# Changing a minibinder against ribosome-binding factor A

The target was ribosome-binding factor A from Rhodopseudomonas palustris.

Target sequence: MSRQHQKSSPPGGSTRSLRVGELIRHAVAEILAQGGVHDPVLESHLVTVPEVRMSPDLKLATIYVMPLGGRDEKLVIDALEHHKRFLRGEIAHRVNLKFAPELRFRIDERFAEAERIDKLLRSPAVQKDLEPNSDQD

Starting binder sequence: MTDEELKRLLRRHFPRNQRSVFRMAREDPEGVKRFAAYALEHGPPPEDRESLRALYEAVEALIADAQ

The predicted pose of the binder on its target:
């Protein structure tokens, strides 16, 4: 047996959790792009997967998604949750995981934040810093 | 770029979402451009990378046409 210098098992899901998260991210993105989930909402929306975050014990995968244009976010999340058992099996097969993690779907708010900032910097229409709050709801 | 050229490109690259992508590309091409750039930056599978680049270039052409 040989001990690799400076290569150790990552503590509490640092390096290994990031690698597993990346593998799951690619798998989910591929499944959605290929139409592997037969759901009208998921078939009609382009959904990207910017991040997957694993729990330290690798038993929970939090999958961050963003539908194109930020539209129908709740419908997309509900559709993904409805098919989570199917997705869990497909992920386990593609990533060759011995134990499939539980899945949790969330909207990627970091992209929405970056989108908001970018719109402010590029669009003359958003140069109005004094836009009043809408009270129409 | 014409609507027919865009539809042909989307049918090739996004066959299951072509209507949704077409609508968003027409309504907010700048937003679709930023979306594609963001997705490309997060290292998509190689097949998806080509399609996202095609989308990016298509909406750039739409933006140029509108100027």
């Amino acid at each position: 047996m040989s001990r690799q210098h400076q290569k150790s098992s990552p503590p509490g899901g640092s390096t290994r959790s990031l690698r597993v998260g990346e593998l799951i991210r690619h798998a989910v993105a591929e499944i959605l792009a290929q139409g592997g989930v037969h759901d009208p909402v998921l078939e009609s929306h382009l959904v990207t997967v910017p991040e997957v975050r694993m729990s330290p014990d690798l038993k929970l995968a939090t999958i961050y998604v963003m539908p194109l244009g930020g539209r129908d976010e709740k419908l997309v999340i509900d559709a993904l949750e409805h098919h989570k058992r199917f997705l869990r099996g497909e992920i386990a097969h593609r990533v060759n995981l011995k134990f499939a993690p539980e899945l949790r779907f969330r909207i990627d708010e970091r992209f929405a934040e970056a989108e908001r900032i970018d719109k402010l910097l590029r669009s003359p229409a958003v140069q109005k810093d004094l836009e009043p709050n809408s009270d129409q709801d | 770029m014409t609507d027919e050229e865009l539809k042909r490109l989307l049918r090739r690259h996004f066959p299951r979402n072509q209507r949704s992508v077409f609508r968003m590309a027409r309504e907010d091409p700048e937003g679709v451009k930023r979306f594609a750039a963001y997705a490309l930056e997060h290292g998509p599978p190689p097949e998806d990378r080509e399609s996202l680049r095609a989308l990016y270039e298509a909406v750039e052409a739409l933006i140029a046409d509108a100027q």

Every structure and binding outcome described here was computed, and none was measured.

## R to H at position 34, A to H at position 39

In the starting design, the first baseline, binder R34 formed salt bridges from helix 3 to target E115 and D118, despite the nearby positive R122. Binder A39 grazed target T48.

The variant ranked far lower and was discarded. It had no reliable predicted placement. Histidine is shorter than arginine and mostly neutral, so it probably could not maintain the bridges, and it may also have crowded position 39.

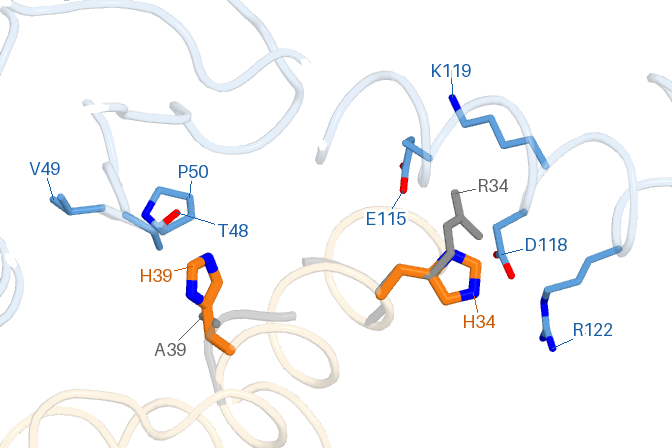
R to H at position 34 and A to H at position 39, overlaid on the baseline pose, with old side chains gray, new ones orange and target residues, including T48, E115 and D118, blue. These views use one predicted model apiece and draw its polar contacts as dashes; the text goes by what most predictions agree on, which may be fewer bonds.

## N to Q at position 17, M to V at position 24

The binder's loop residue N17 hydrogen-bonded to the backbone of target E43 and rested against H45 and L46. Binder M24, in helix 2, touched target L68 and R71.

This variant was predicted to bind more tightly and became the baseline. Q17 met target S44 and H45, while V24 kept target L68. The contacts did not explain the gain, and neither change was tested alone.

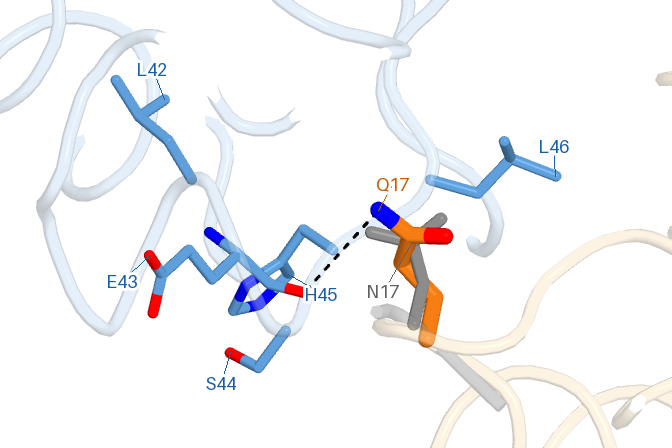
N to Q at position 17, beside target E43, S44, H45 and L46.

## L to F at position 10, Q to N at position 17, A to V at position 36

Binder L10 and A36 had no consistent target contact, whereas Q17 lay against target S44 and H45.

The predicted effect was strongly negative, and the baseline stood. No dependable complex emerged. Since asparagine had been tolerated in the starting design, the two enlarged side chains were likelier culprits, perhaps disturbing the binder's own packing.

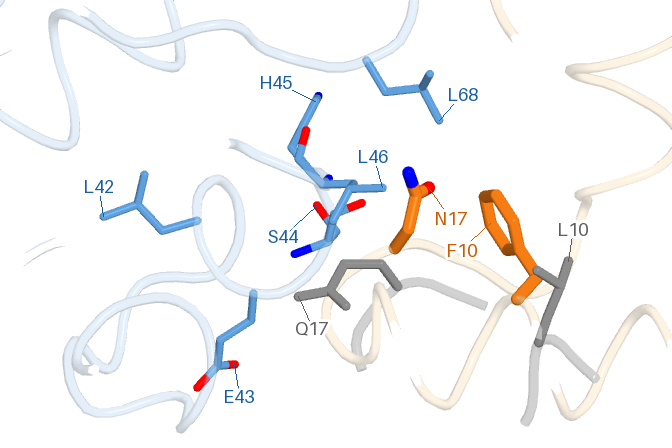
Q to N at position 17 and L to F at position 10, overlaid on the baseline pose with target S44, H45 and L46.

## Q to N at position 17, V to L at position 21

Binder Q17, next to target S44 and H45, was again shortened. Binder V21, in helix 2, had sat against target L46 and L68.

By the model, the variant was far less likely to bind, and it was dropped. Its placement was uncertain. Leucine is hydrophobic like valine, but its extra reach may not have fitted against the two target leucines.

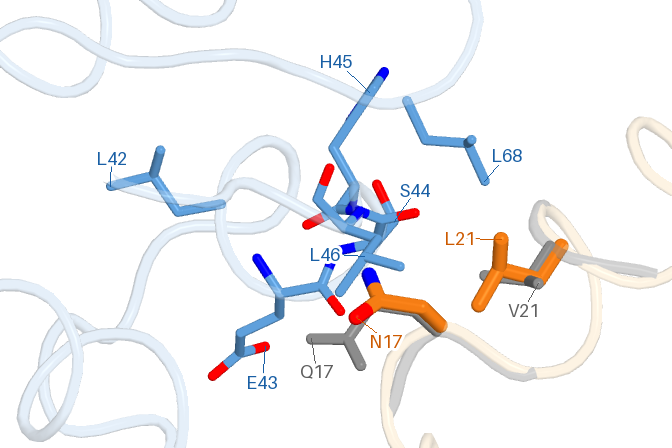
Q to N at position 17 and V to L at position 21, overlaid on the baseline pose near target H45, L46 and L68.

## F to Y at position 14, R to M at position 16, F to M at position 35

Binder F14 touched target L46, and binder R16 hydrogen-bonded to the target backbone at A33 and Q34. Binder F35 covered a largely hydrophobic target patch: L46, T48, M66, P67, L68 and F111.

The variant was far inferior by the score and was not kept. The model could not place it reliably. Losing the broad ring at position 35 was a plausible cause, inseparable here from the loop changes.

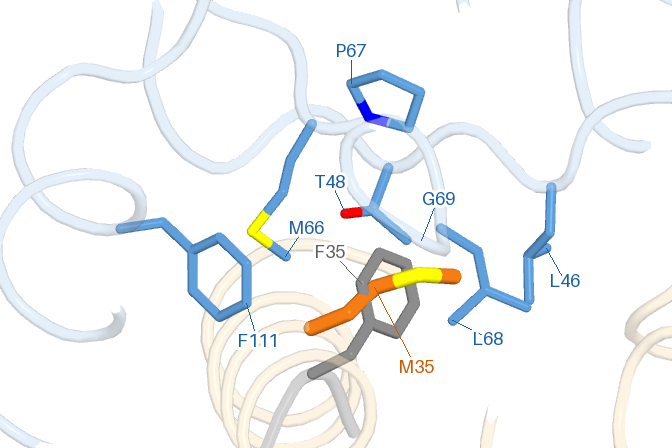
F to M at position 35, overlaid on the baseline pose against target L46, M66, L68 and F111.

## F to L at position 14, R to Q at position 16

Both changes fell in one binder loop, where F14 met target L46 and R16 reached target A33, Q34 and G35.

Predicted binding was much weaker, so the baseline remained. There was no convincing pose even with binder F35 intact. The loop therefore seemed important itself, perhaps because leucine covered target L46 less well than a ring.

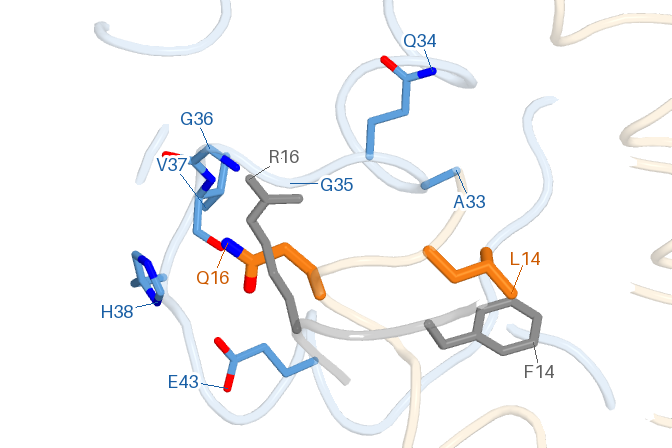
R to Q at position 16 and F to L at position 14, with target A33, Q34 and G35.

## Y to M at position 38, A to Q at position 39

Binder Y38 lay against target P50, M66 and F111 and hydrogen-bonded to D108 and R110. Its neighbor A39 touched target T48.

This pair ranked far lower and was set aside. No trustworthy pose was found. Methionine offers neither a ring nor a hydroxyl, and glutamine may have been too large for alanine's space.

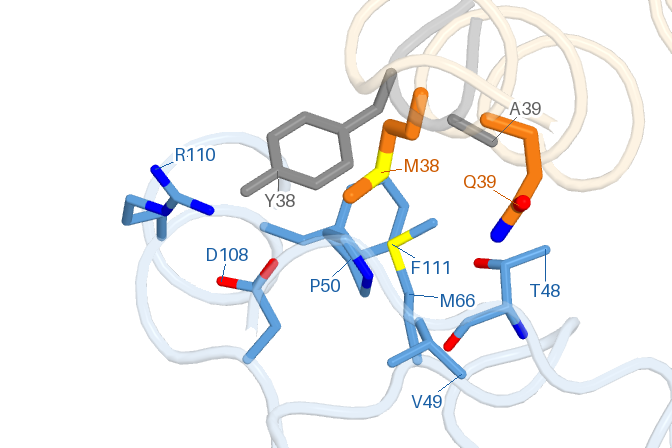
Y to M at position 38 and A to Q at position 39, overlaid on the baseline pose near target T48, P50 and D108.

## H to K at position 42, D to L at position 48

Binder H42, at the end of helix 3, rested on target P50. Binder D48, in helix 4, only brushed target A29 and A33.

The variant ranked far higher, and both changes entered the baseline. K42 kept target P50 and hydrogen-bonded through its backbone to target R25, although its charge lay near the target's positive R110. L48 made no lasting contact. The backbone bond may have helped, as may removing an acid from a helix near target E30, but the contacts hardly explained so large a gain.

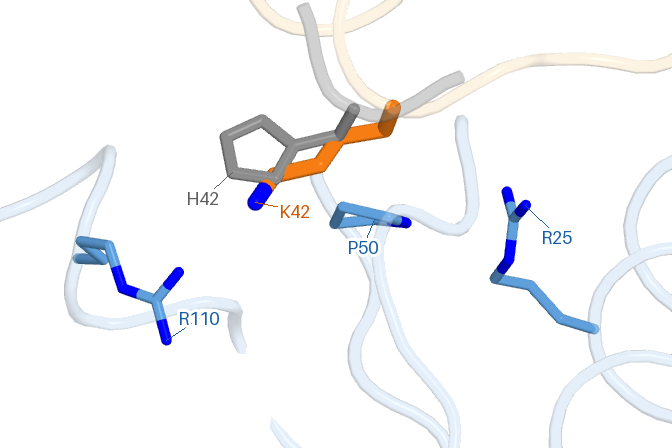
H to K at position 42, with target R25, P50 and R110.

## R to A at position 16, Y to F at position 38, K to R at position 42

In the new baseline, binder R16 touched target G35, Y38 hydrogen-bonded to target D108, and K42 met target R25 and P50.

The predicted effect was negative, and nothing was carried forward. R42 behaved like lysine, A16 only skimmed the target, and binder Q17 lost target S44. F38 retained its hydrophobic neighbors but lacked the hydroxyl for target D108, which may have contributed to the decline.

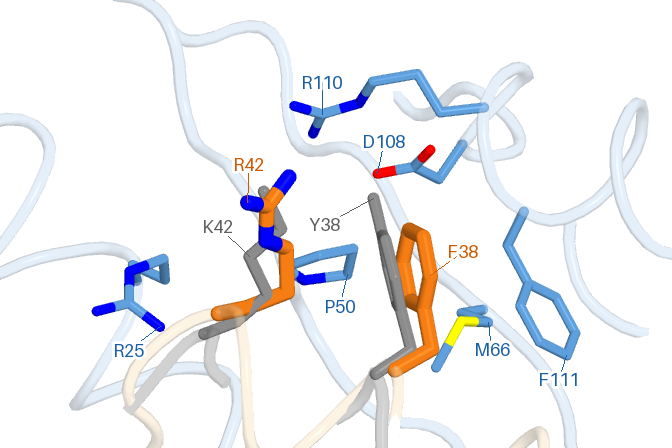
Y to F at position 38 and K to R at position 42, near target R25, P50 and D108.

## R to Q at position 16, Q to T at position 17, K to I at position 42

Binder R16 lay on target G35, and Q17 on target S44, H45 and L46. Binder K42 touched target P50 and made the backbone bond to target R25.

The variant was predicted to bind much more weakly and was rejected. Q16 kept its contact, but T17 lost target S44 and I42 lost the bond. Binder F35 and A39 also parted from target F111 and T48, respectively, suggesting that helix 3 had shifted.

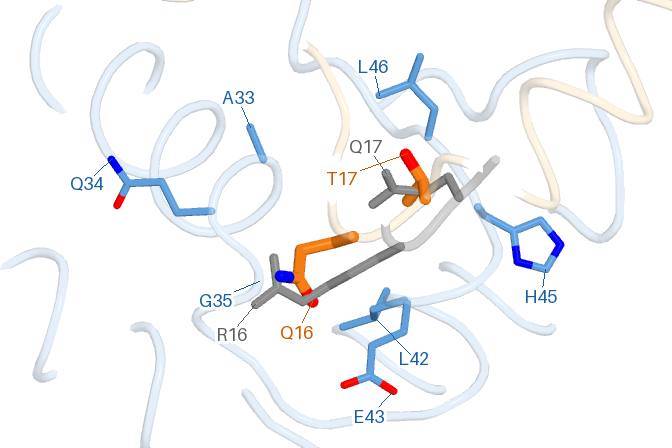
Q to T at position 17 and R to Q at position 16, near target G35, H45 and L46.

## R to E at position 23, Y to F at position 38

Binder R23 faced another positive charge, target R71. Binder Y38 contacted target P50, M66 and F111 and hydrogen-bonded to D108.

By the score this variant was far inferior, leaving the baseline in place. E23 formed a salt bridge with target R71, but F38 lost target M66 and D108. The missing hydroxyl probably cost more than the new charge pair could repay.

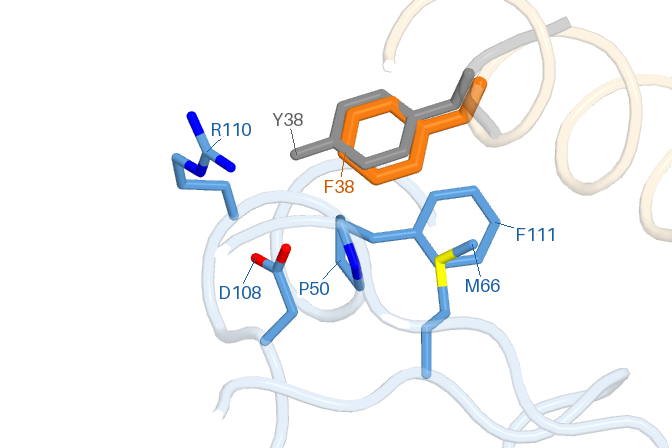
Y to F at position 38, among target P50, M66, D108 and F111.

## D to H at position 28, Y to W at position 38, L to M at position 48

The binder's loop residue D28 formed a salt bridge with target R122, Y38 bonded to target D108, and binder L48 had no regular partner.

The model made this variant far less likely to bind, and it was discarded. H28 lost the bridge, while W38 kept target P50, M66 and F111 without the hydrogen bond. M48 reached target A33 and L46, apparently too little to offset the polar losses.

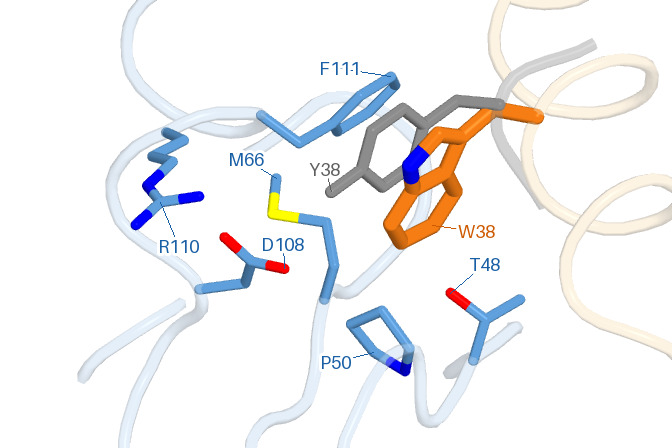
Y to W at position 38, with target P50, M66, D108 and F111.

## Y to M at position 38, A to L at position 39

Binder Y38 occupied the site formed by target P50, M66, D108 and F111, with binder A39 against target T48.

The variant ranked far lower and was dropped. It could not be placed with confidence. Methionine at position 38 had now fared badly beside both a polar and a hydrophobic neighbor, though either neighbor could have crowded target T48.

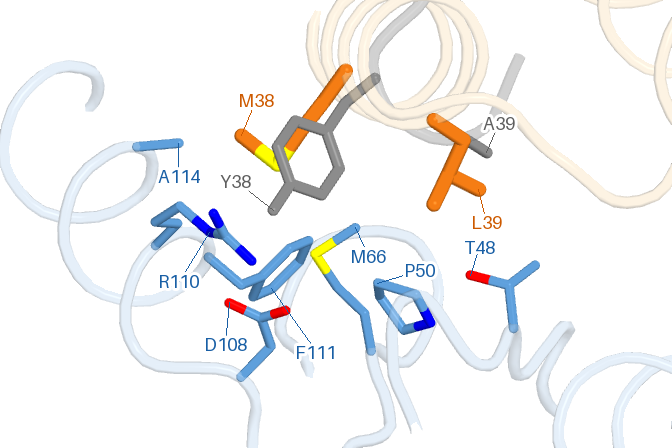
Y to M at position 38 and A to L at position 39, near target T48, P50 and F111.

## D to R at position 28, F to I at position 35, Y to E at position 38

Binder D28 paired with target R122, while the rings of binder F35 and Y38 shared target M66 and F111.

The predicted effect was strongly negative, so the baseline held. No reliable pose remained. Both rings were gone, and the new charges risked repulsion, arginine from target R122 and glutamate from target D108.

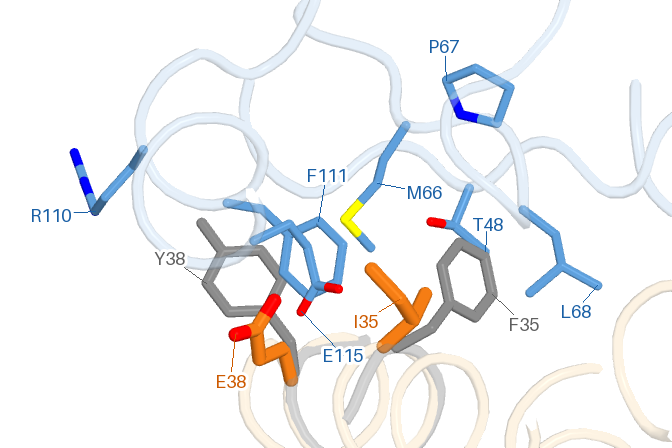
F to I at position 35 and Y to E at position 38, overlaid on the baseline pose near target M66, L68 and F111.

## R to F at position 16, R to E at position 23, V to T at position 32

Binder R16 touched target G35, R23 sat near the like-charged target R71, and binder V32 rested on target L68.

This variant was predicted to bind more tightly and became the baseline. F16 lay across target Q34 and G35, where glycine leaves backbone accessible to a flat ring. E23 formed a salt bridge with target R71, which binder V24 now also touched, and T32 kept target L68. Turning repulsion into attraction plausibly helped with binder Y38 intact, but no single change could be credited.

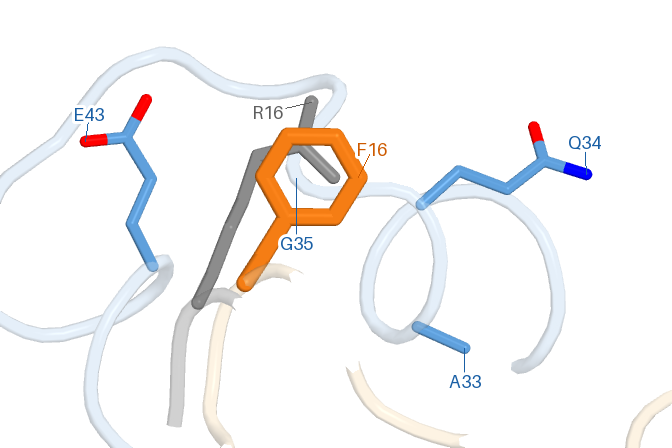
R to F at position 16, beside target A33, Q34 and G35.

## Y to L at position 38, L to S at position 48

Binder Y38 still engaged target P50, M66, D108 and F111, whereas binder L48 only grazed target A29 and A33.

The pair proved far inferior by the score and was not kept. L38 reached only target F111, and S48 scarcely met target A33. Binder F35 lost target M66 and F111, and binder A39 lost target T48, so the tyrosine may have helped seat its whole helix.

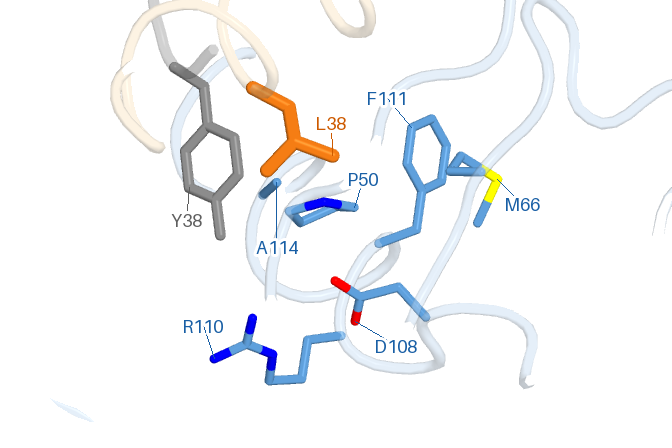
Y to L at position 38, with target P50, M66, D108 and F111.

## S to D at position 20, G to Y at position 43

Binder S20 hydrogen-bonded to the backbone of target S44. The backbone of binder G43, in a loop, bonded to target R25 and H26.

Predicted binding was much weaker, and the baseline stayed. The model found no secure placement. Aspartate cannot donate a hydrogen bond as serine's hydroxyl can, and tyrosine may have obstructed a close approach that glycine allowed.

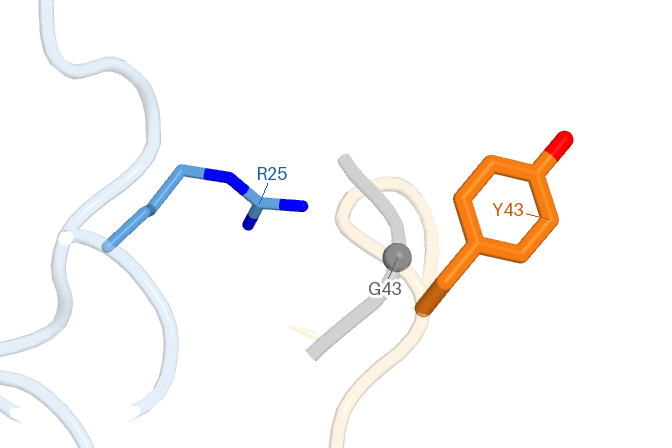
G to Y at position 43, overlaid on the baseline pose beside target R25.

## F to D at position 14, L to H at position 52

Binder F14 leaned on target L46, while binder L52, in helix 4, had no persistent target contact.

This variant ranked far lower and was rejected. Its pose was unreliable. A charge beside target L46 would be costly to bury, and histidine may have weakened the binder's own hydrophobic packing.

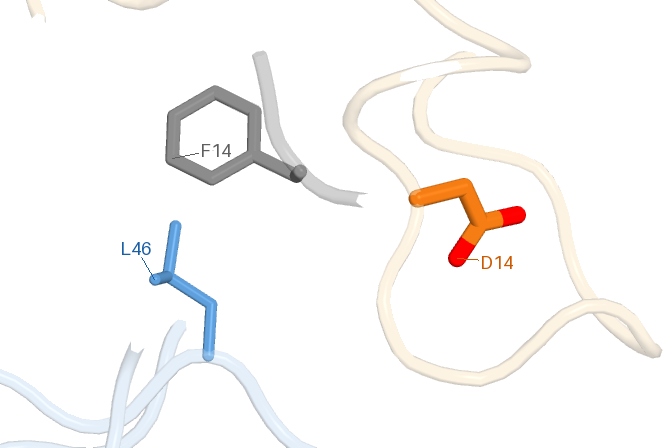
F to D at position 14, overlaid on the baseline pose beside target L46.

## Q to N at position 17, V to L at position 24, F to Y at position 35

Binder Q17 now bonded to the backbone of target L32 and A33 while touching S44, H45 and L46. Binder V24 met target L68 and R71, and binder F35 covered the hydrophobic patch.

The variant ranked about level with the baseline, which was retained. N17 bonded to the backbone of target H45 instead, and L24 added target G69. Y35 kept the ring's contacts and hydrogen-bonded to target T48 and the backbone of L46, T48 and M66. The extra bonds brought no net predicted gain, perhaps because burying a hydroxyl costs its bonds to water, or because the other changes offset them.

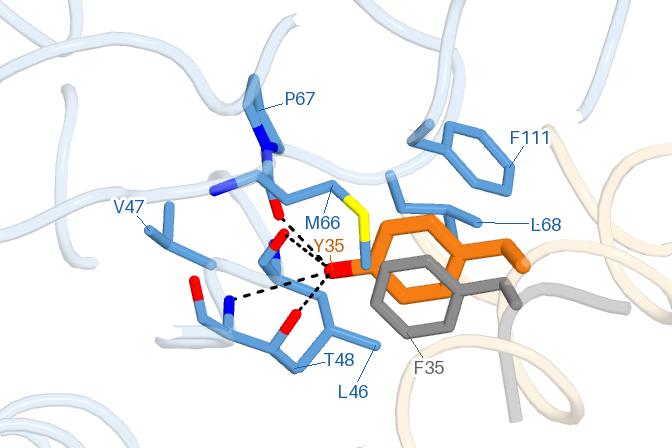
F to Y at position 35, among target L46, T48, M66 and F111.

## The final design and what the predictions favor

The best design ranked far higher than the start. It carried the new residues F16, Q17, E23, V24, T32, K42 and L48.

Final binder sequence: MTDEELKRLLRRHFPFQQRSVFEVAREDPEGTKRFAAYALEKGPPPELRESLRALYEAVEALIADAQ

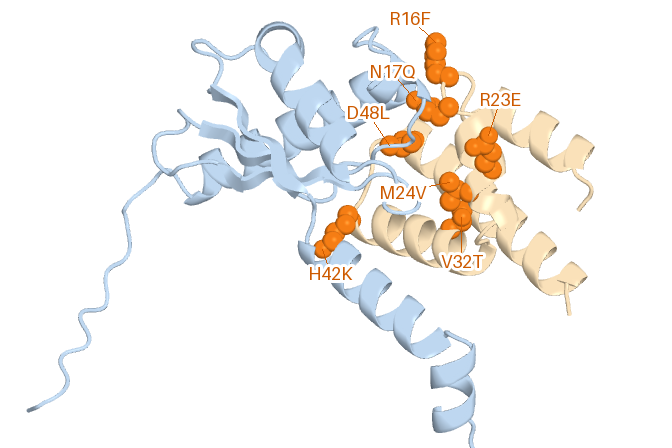
The final complex, with the target pale blue, the binder pale orange and side chains that differ from the start as orange spheres.

The predictions favor two aromatic anchors on binder helix 3. Position 35 suits phenylalanine over target L46, M66, L68 and F111, with tyrosine tolerated in one combination. Position 38 suits tyrosine, which both covers target P50 and bonds to D108. Every variant replacing it ranked lower, although each carried other changes.

Around these anchors, the predictions favor hydrophobic binder F14 and V21 against target L46, and small residues at binder positions 20, 39 and 43. They also favor complementary charges, with binder R34 facing target E115 and D118, and binder E23 facing target R71. Binder K42 with L48 gave the largest predicted gain, while positions 16, 17 and 24 accepted more than one side chain.

The predictions argue against removing either anchor ring or the hydroxyl of binder Y38, adding bulk at close approaches, and placing charge against the target's hydrophobic patch.